The target is a DUF4440 domain-containing protein from the Terrabacteria group.

Target sequence: MADTELLNELLAVERQGWDSLCDSTGADFYGALMTGDAVMVLANGMVLDRPGVVAALKDSPPWRTYEIRDPRLVDVGVHSKILVYTGVAYREAPAPAFTGLMSSVYLRAGGEWKLALYQQTQLTD

Starting nanobody, numbered sequentially along the chain: QLQLVESGGGLVQAGGSMRLSCAASRNIRYYEMGWHRQAPGKQRELVAKIQGDRTYYADSVKGRFTISRDNTKNTVYLQMNSLKVEDTAVYYCAARNVISYFPYWGQGTQVTVSS

In silico complex, binder last:
Amino acid sequence: MADTELLNELLAVERQGWDSLCDSTGADFYGALMTGDAVMVLANGMVLDRPGVVAALKDSPPWRTYEIRDPRLVDVGVHSKILVYTGVAYREAPAPAFTGLMSSVYLRAGGEWKLALYQQTQLTD
Amino acid sequence: QLQLVESGGGLVQAGGSMRLSCAASRNIRYYEMGWHRQAPGKQRELVAKIQGDRTYYADSVKGRFTISRDNTKNTVYLQMNSLKVEDTAVYYCAARNVISYFPYWGQGTQVTVSS
């Protein structure tokens, strides 16, 4: 698969995730996307397993919209890719409510991409 | 919407103790809970916060104040010992969802420490 096609494929999955955070379906989406031992390493220092992510997202108000900037892939194997990008999320104010460098580790299993690790590094300024 | 209601404030003599409570309208397990205070003419400042097993205290209250939580009662506490006149302020309970970072605030409870 050409590098551009693979990048676009993983970006489509990443956008589905952000869309689910904008329409309050994130708990269902990430509950299905994450592998059984996957974790999210959040900018506030918390590490959540899959049940924790699902529970926290159920009580989370949606983002209004988001941007994905400067995406790139890090190739770690035939079945493993890392998507790295700058994520920007908005609520009511015109200024971003969150800006971070994001790393999503995807595993190819059974013809599907699954999320094994999600890591945030929050950007200030 | 998560709602937070503080209680336990009032008048206390310097050197005394007081416990504030914050009742949440639903499960607080996946929230960073905290207490802030605002003295007259001052900016609101963080006093203490708790997230999982991690706690943080402002230097001005370290050793005197203890934050704790009871997830079965959806309640956060601030135990304040060795109170000083400079601890006089409105104390606000705060919660922040750990994954979305959305903040919620209580309406505050007055603590007045008299000499």

All structures and binding outcomes described here are computed predictions, not measurements.

## Round 1: Y30R/R54Y/Y101F

In the starting binder, Y30 rests on target L48, G52, A55 and A56, and R54 hydrogen-bonds to the backbone of target G45. Binder Y101 touches target N44 and F98 and hydrogen-bonds to Q120 and the A43 backbone. With Y30R/R54Y/Y101F, predicted binding weakens sharply. No reliable complex emerges, and the loss cannot be assigned to any one mutation. The starting design remains the parent sequence, the best so far and the basis for the next round.

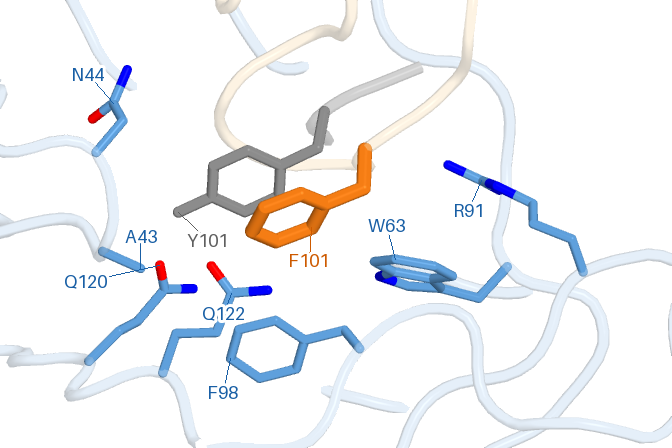
Y101F near target A43, N44, F98 and Q120, with the old side chain gray, the new one orange and target residues blue. Throughout, dashed lines are the polar contacts of just the one model drawn; only those that persist from model to model count as bonds in the text.

## Round 2: Y104R

Binder Y104, in CDR3, only grazes target D59 and P61. Once Y104R is made, the modelled interaction is severely undermined, and the mutation is dropped. The variant has no dependable placement on the target, an effect that such light contacts do not explain.

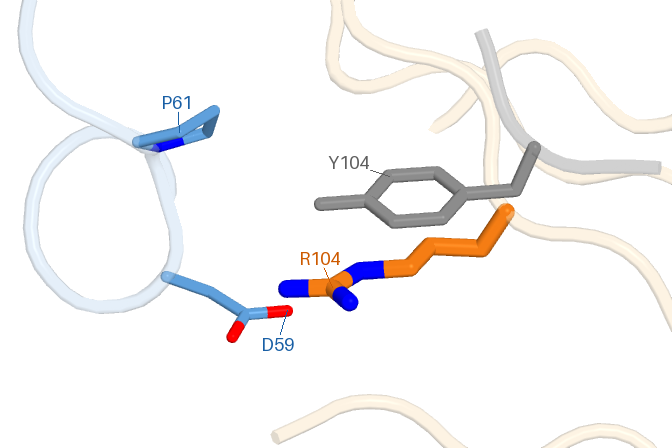
Y104R beside target D59 and P61.

## Round 3: N97D/V98I/I99F

In CDR3, N97 hydrogen-bonds to the backbone of target A56, V98 contacts target N44 and M46, and I99 lies against target L42, A56 and L57. The N97D/V98I/I99F variant is predicted to engage the target more strongly, and it becomes the parent sequence.

Binder D97 now hydrogen-bonds to target S60 and touches P61. I98 keeps its backbone hydrogen bond to target N44 and extends to L42, L48 and A56, while F99 adds target M40, L48 and V53. Fuller coverage of this hydrophobic patch probably outweighs the hydrogen bonds lost by binder S100 and Y101, although no mutation can be credited alone.

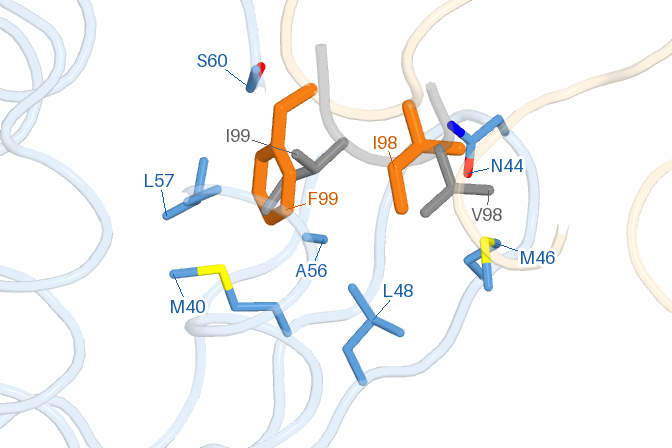
I99F and V98I among target M40, N44, M46, L48, A56 and L57.

## Round 4: R29E

Binder R29, in CDR1, brushes target M46. All told, the R29E variant is expected to bind much as the parent sequence does, and it is not kept. Glutamate makes the same marginal contact, suggesting that charge matters little here.

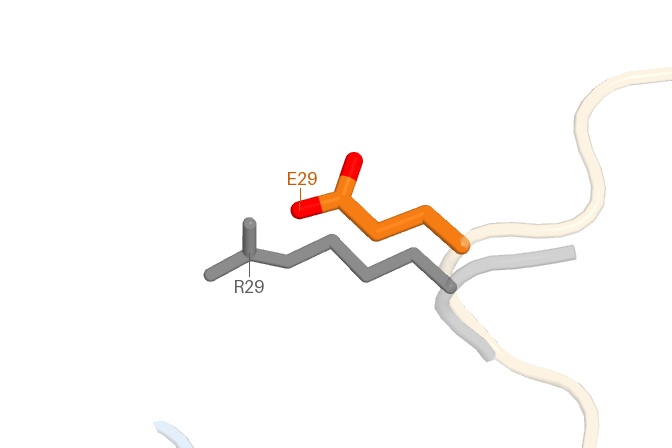
R29E, with no target residue near enough to draw.

## Round 5: F102A

Binder F102, in CDR3, leans on target P61. After F102A, computed binding deteriorates, so phenylalanine stays. The binder shifts, and A102 forms backbone hydrogen bonds with target R91 and A97, while D97 and I98 lose their bonds to target S60 and N44. Alanine may be too short to brace the loop against the proline.

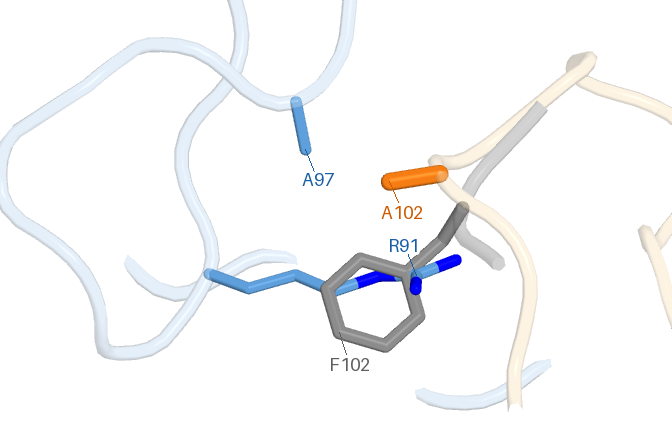
F102A near target R91 and A97, with the old binder laid onto the new pose.

## Round 6: F102Q

The same phenylalanine, resting on target P61, now becomes glutamine. Against the target, the F102Q variant is predicted to perform on par with the parent sequence, which is retained. Q102 lies against target P61 and R91. Together with round 5, this suggests that reach matters more here than an aromatic ring.

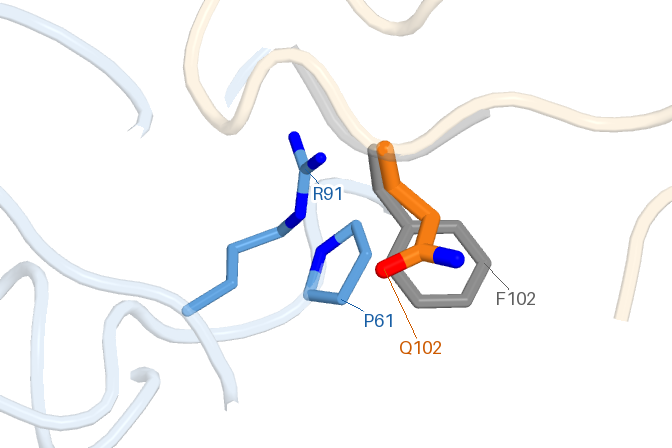
F102Q beside target P61 and R91.

## Round 7: S100R/Y101L/F102V

Binder S100 hydrogen-bonds to the backbone of target P61, Y101 touches target F98, and both bond through their backbones to target R91. F102 meets target P61. With S100R/Y101L/F102V, predicted binding falls steeply, and the parent sequence stands. No trustworthy complex is obtained. Changing three consecutive side chains may spoil the fit of CDR3, but their effects cannot be separated.

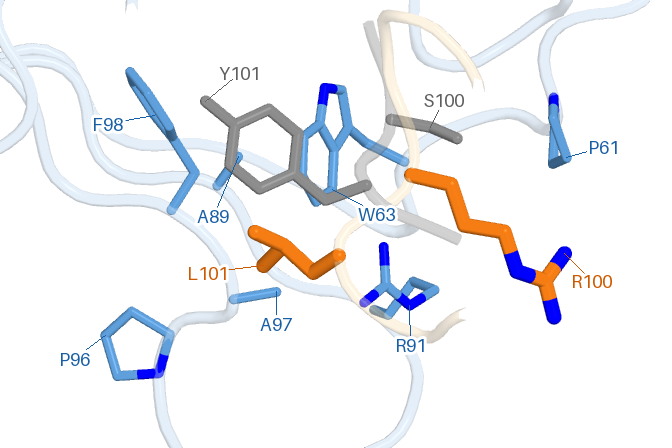
Y101L and S100R laid onto the earlier design's pose, near target P61, W63, R91 and F98.

## Round 8: Y30W/R54T/Y101L

Binder Y30 covers target L48, A55 and A56, R54 skims target G45, and Y101 meets target F98. Once Y30W/R54T/Y101L is made, the computed interaction is greatly weakened, and the variant is discarded. Its placement is too uncertain to reveal contacts. Y101L is shared with round 7, but neither round isolates it.

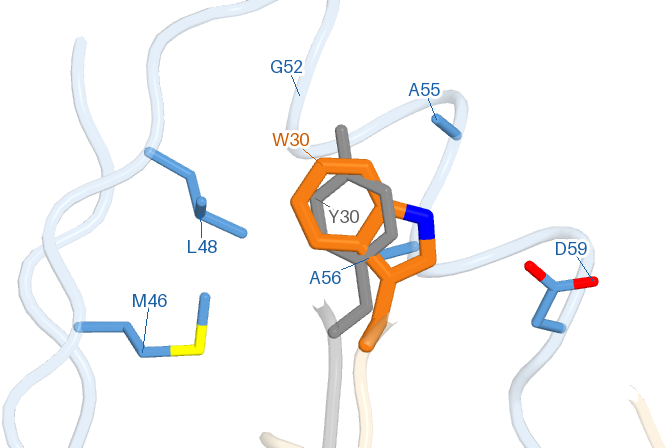
Y30W near target L48, G52, A55 and A56.

## Round 9: R96E/S100N

In CDR3, R96 sits close to target R91, another positive charge, while S100 hydrogen-bonds with target P61 and R91. The R96E/S100N variant is modelled as engaging the target more strongly than the parent sequence, and both mutations are carried forward.

E96 makes no lasting target contact. N100 keeps the serine's bonds, adds one to the backbone of target P62 and nestles against W63 and R91, although binder Y101 loses its bond to that arginine. Relief of charge repulsion and the longer reach of the amide could each contribute.

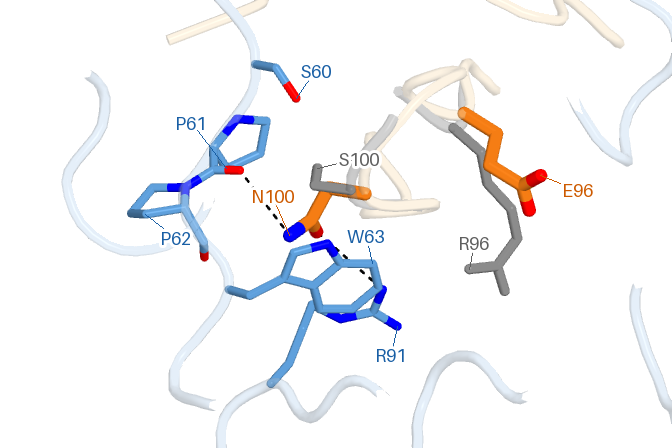
S100N and R96E with target P61, P62, W63 and R91.

## Round 10: N100V/Y104M

Binder N100 hydrogen-bonds to the target backbone at P61 and P62, and Y104 lightly touches target P61. All told, the N100V/Y104M variant is predicted to bind far more weakly and is set aside. V100 preserves the packing, but its side chain cannot form those bonds, and M104 has no stable target contact. The missing bonds are a plausible cause, yet round 2 shows that replacing Y104 alone can be costly.

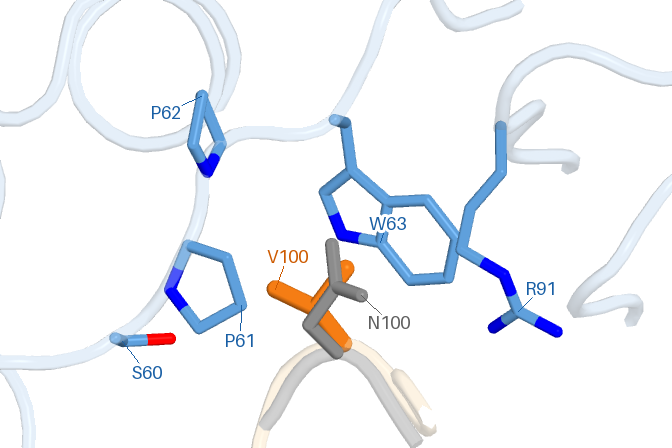
N100V beside target P61, P62, W63 and R91.

## Round 11: Y101K

Binder Y101 rests on target F98. After Y101K, modelled binding remains comparable, and the parent sequence is unchanged. K101 lies against target W63 and bonds through its backbone to R91, while binder I98 loses its bond to target N44. These gains and losses may roughly cancel.

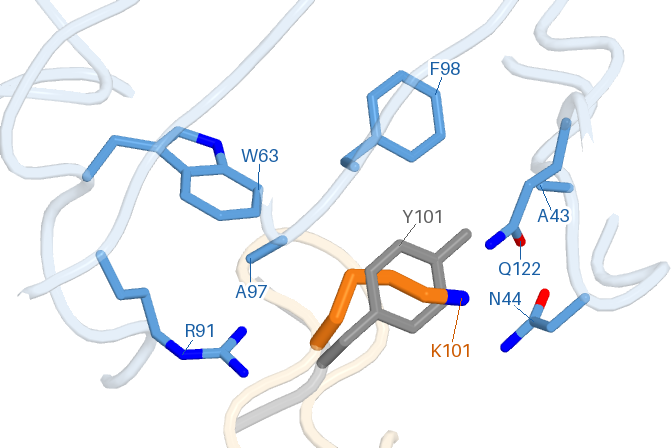
Y101K among target N44, W63, R91 and F98.

## Round 12: T55P

Binder T55, in CDR2, has no persistent contact with the target. The T55P variant is expected to perform about as well as the parent sequence and is not adopted. Proline also stays off the interface, and the loop apparently tolerates its rigidity.

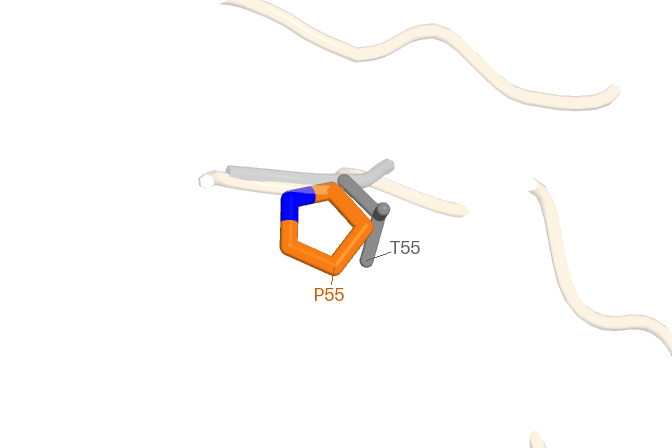
T55P, with no target residue within drawing distance.

## Round 13: Y101G

This mutation removes the binder side chain that meets target F98. With Y101G, predicted binding holds steady, and the parent sequence stays. G101 only brushes target R91, while binder I98 gains contact with target A56. The tyrosine ring seems dispensable in this background.

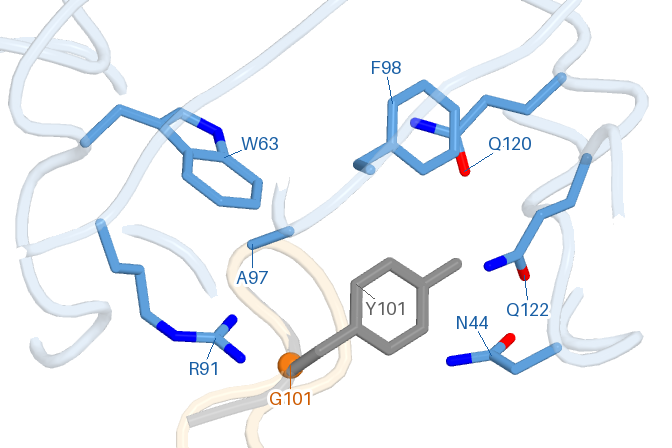
Y101G near target W63, R91 and F98.

## Round 14: F99Y/N100L

Binder F99 sits among target M40, L42, L48, A56 and L57, and N100 bonds to the backbone of target P61 and P62. Once F99Y/N100L is made, the predicted interaction is badly undermined, and neither mutation is kept. No credible bound structure results. Tyrosine may bring a hydroxyl into nonpolar surroundings, and leucine lacks the hydrogen-bonding amide, so either could be responsible.

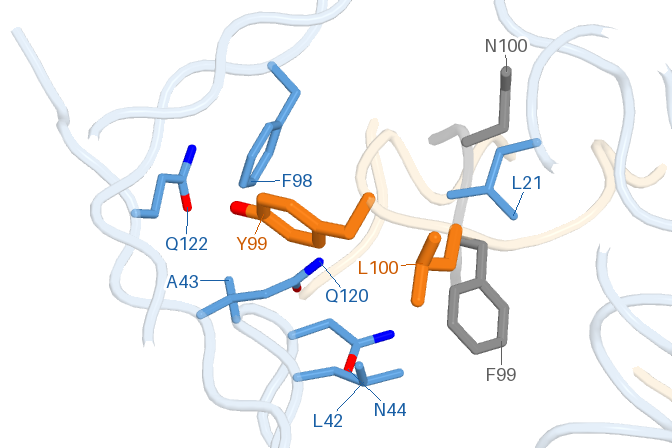
F99Y and N100L with target L42, A43, N44, F98 and Q120.

## Round 15: Y30W/I98L

Binder Y30 lies on target L48, A55 and A56, and I98 on target L42, N44 and M46. The Y30W/I98L variant is computed to engage the target about as strongly as the parent sequence, which is retained. W30 adds target G52, whereas L98 keeps its backbone bond to target N44 but packs against M46 alone. Extra contact at one site may offset a loss at the other.

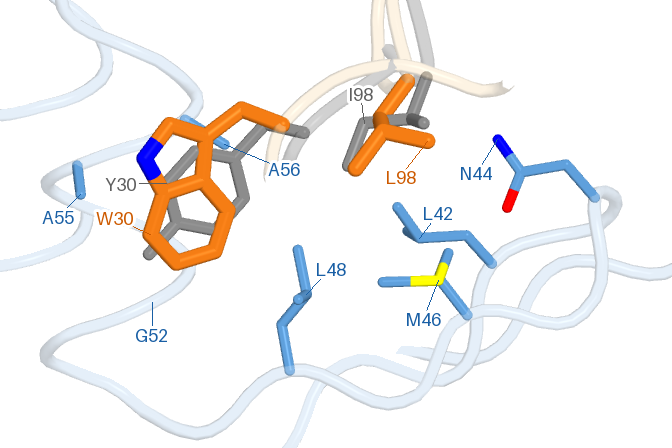
Y30W and I98L near target L42, N44, M46, L48 and G52.

## Round 16: Q51L

Binder Q51, in CDR2, lies against target N44 and M46. All told, the Q51L variant is predicted to bind more strongly, and it becomes the parent sequence. L51 touches the same two residues, so new contacts do not explain the gain. A nonpolar side chain may simply suit the methionine better.

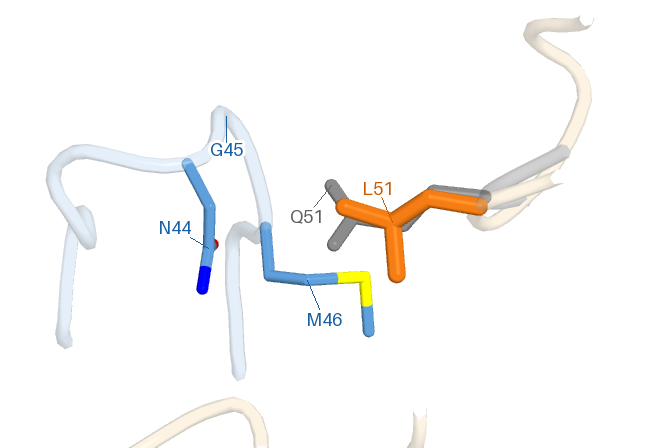
Q51L beside target N44, G45 and M46.

## The resulting design

The best design carries Q51L/R96E/N97D/V98I/I99F/S100N. Its predicted binding is far better than that of the starting nanobody, and its interface is modelled with confidence.

Final sequence: QLQLVESGGGLVQAGGSMRLSCAASRNIRYYEMGWHRQAPGKQRELVAKILGDRTYYADSVKGRFTISRDNTKNTVYLQMNSLKVEDTAVYYCAAEDIFNYFPYWGQGTQVTVSS

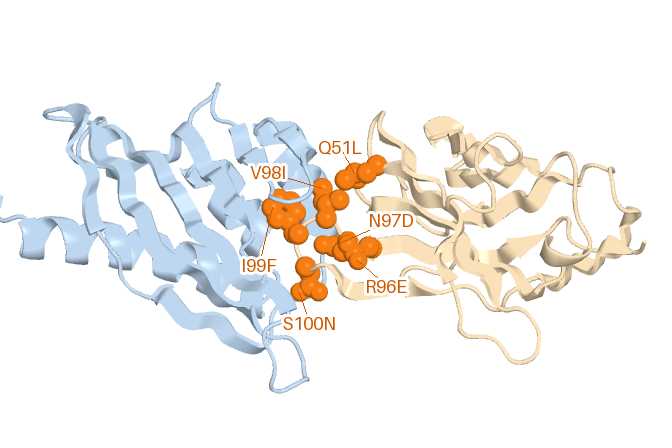
The final complex, with the target pale blue, the binder pale orange and side chains that differ from the start as orange spheres.

The predictions favor an interface carried mainly by CDR3. Large hydrophobic side chains at binder positions 98 and 99 cover target M40, L42, M46, L48, A56 and L57, flanked by leucine at binder position 51 and an aromatic ring at 30. Compact polar residues suit the neighboring target loop, where binder D97 bonds to target S60 and N100 to the backbone of target P61. Binder R26 adds a salt bridge to target D59, and R54 bonds to the backbone of target N44.

Binder position 102 appears to need enough length to reach target P61, while positions 29, 55 and 101 tolerate the single mutations tried. The predictions argue against alanine at 102 and arginine at 104. Less certainly, because these mutations come in groups, they also argue against a nonpolar residue at 100, replacing R54, and keeping a positive charge at 96 near target R91.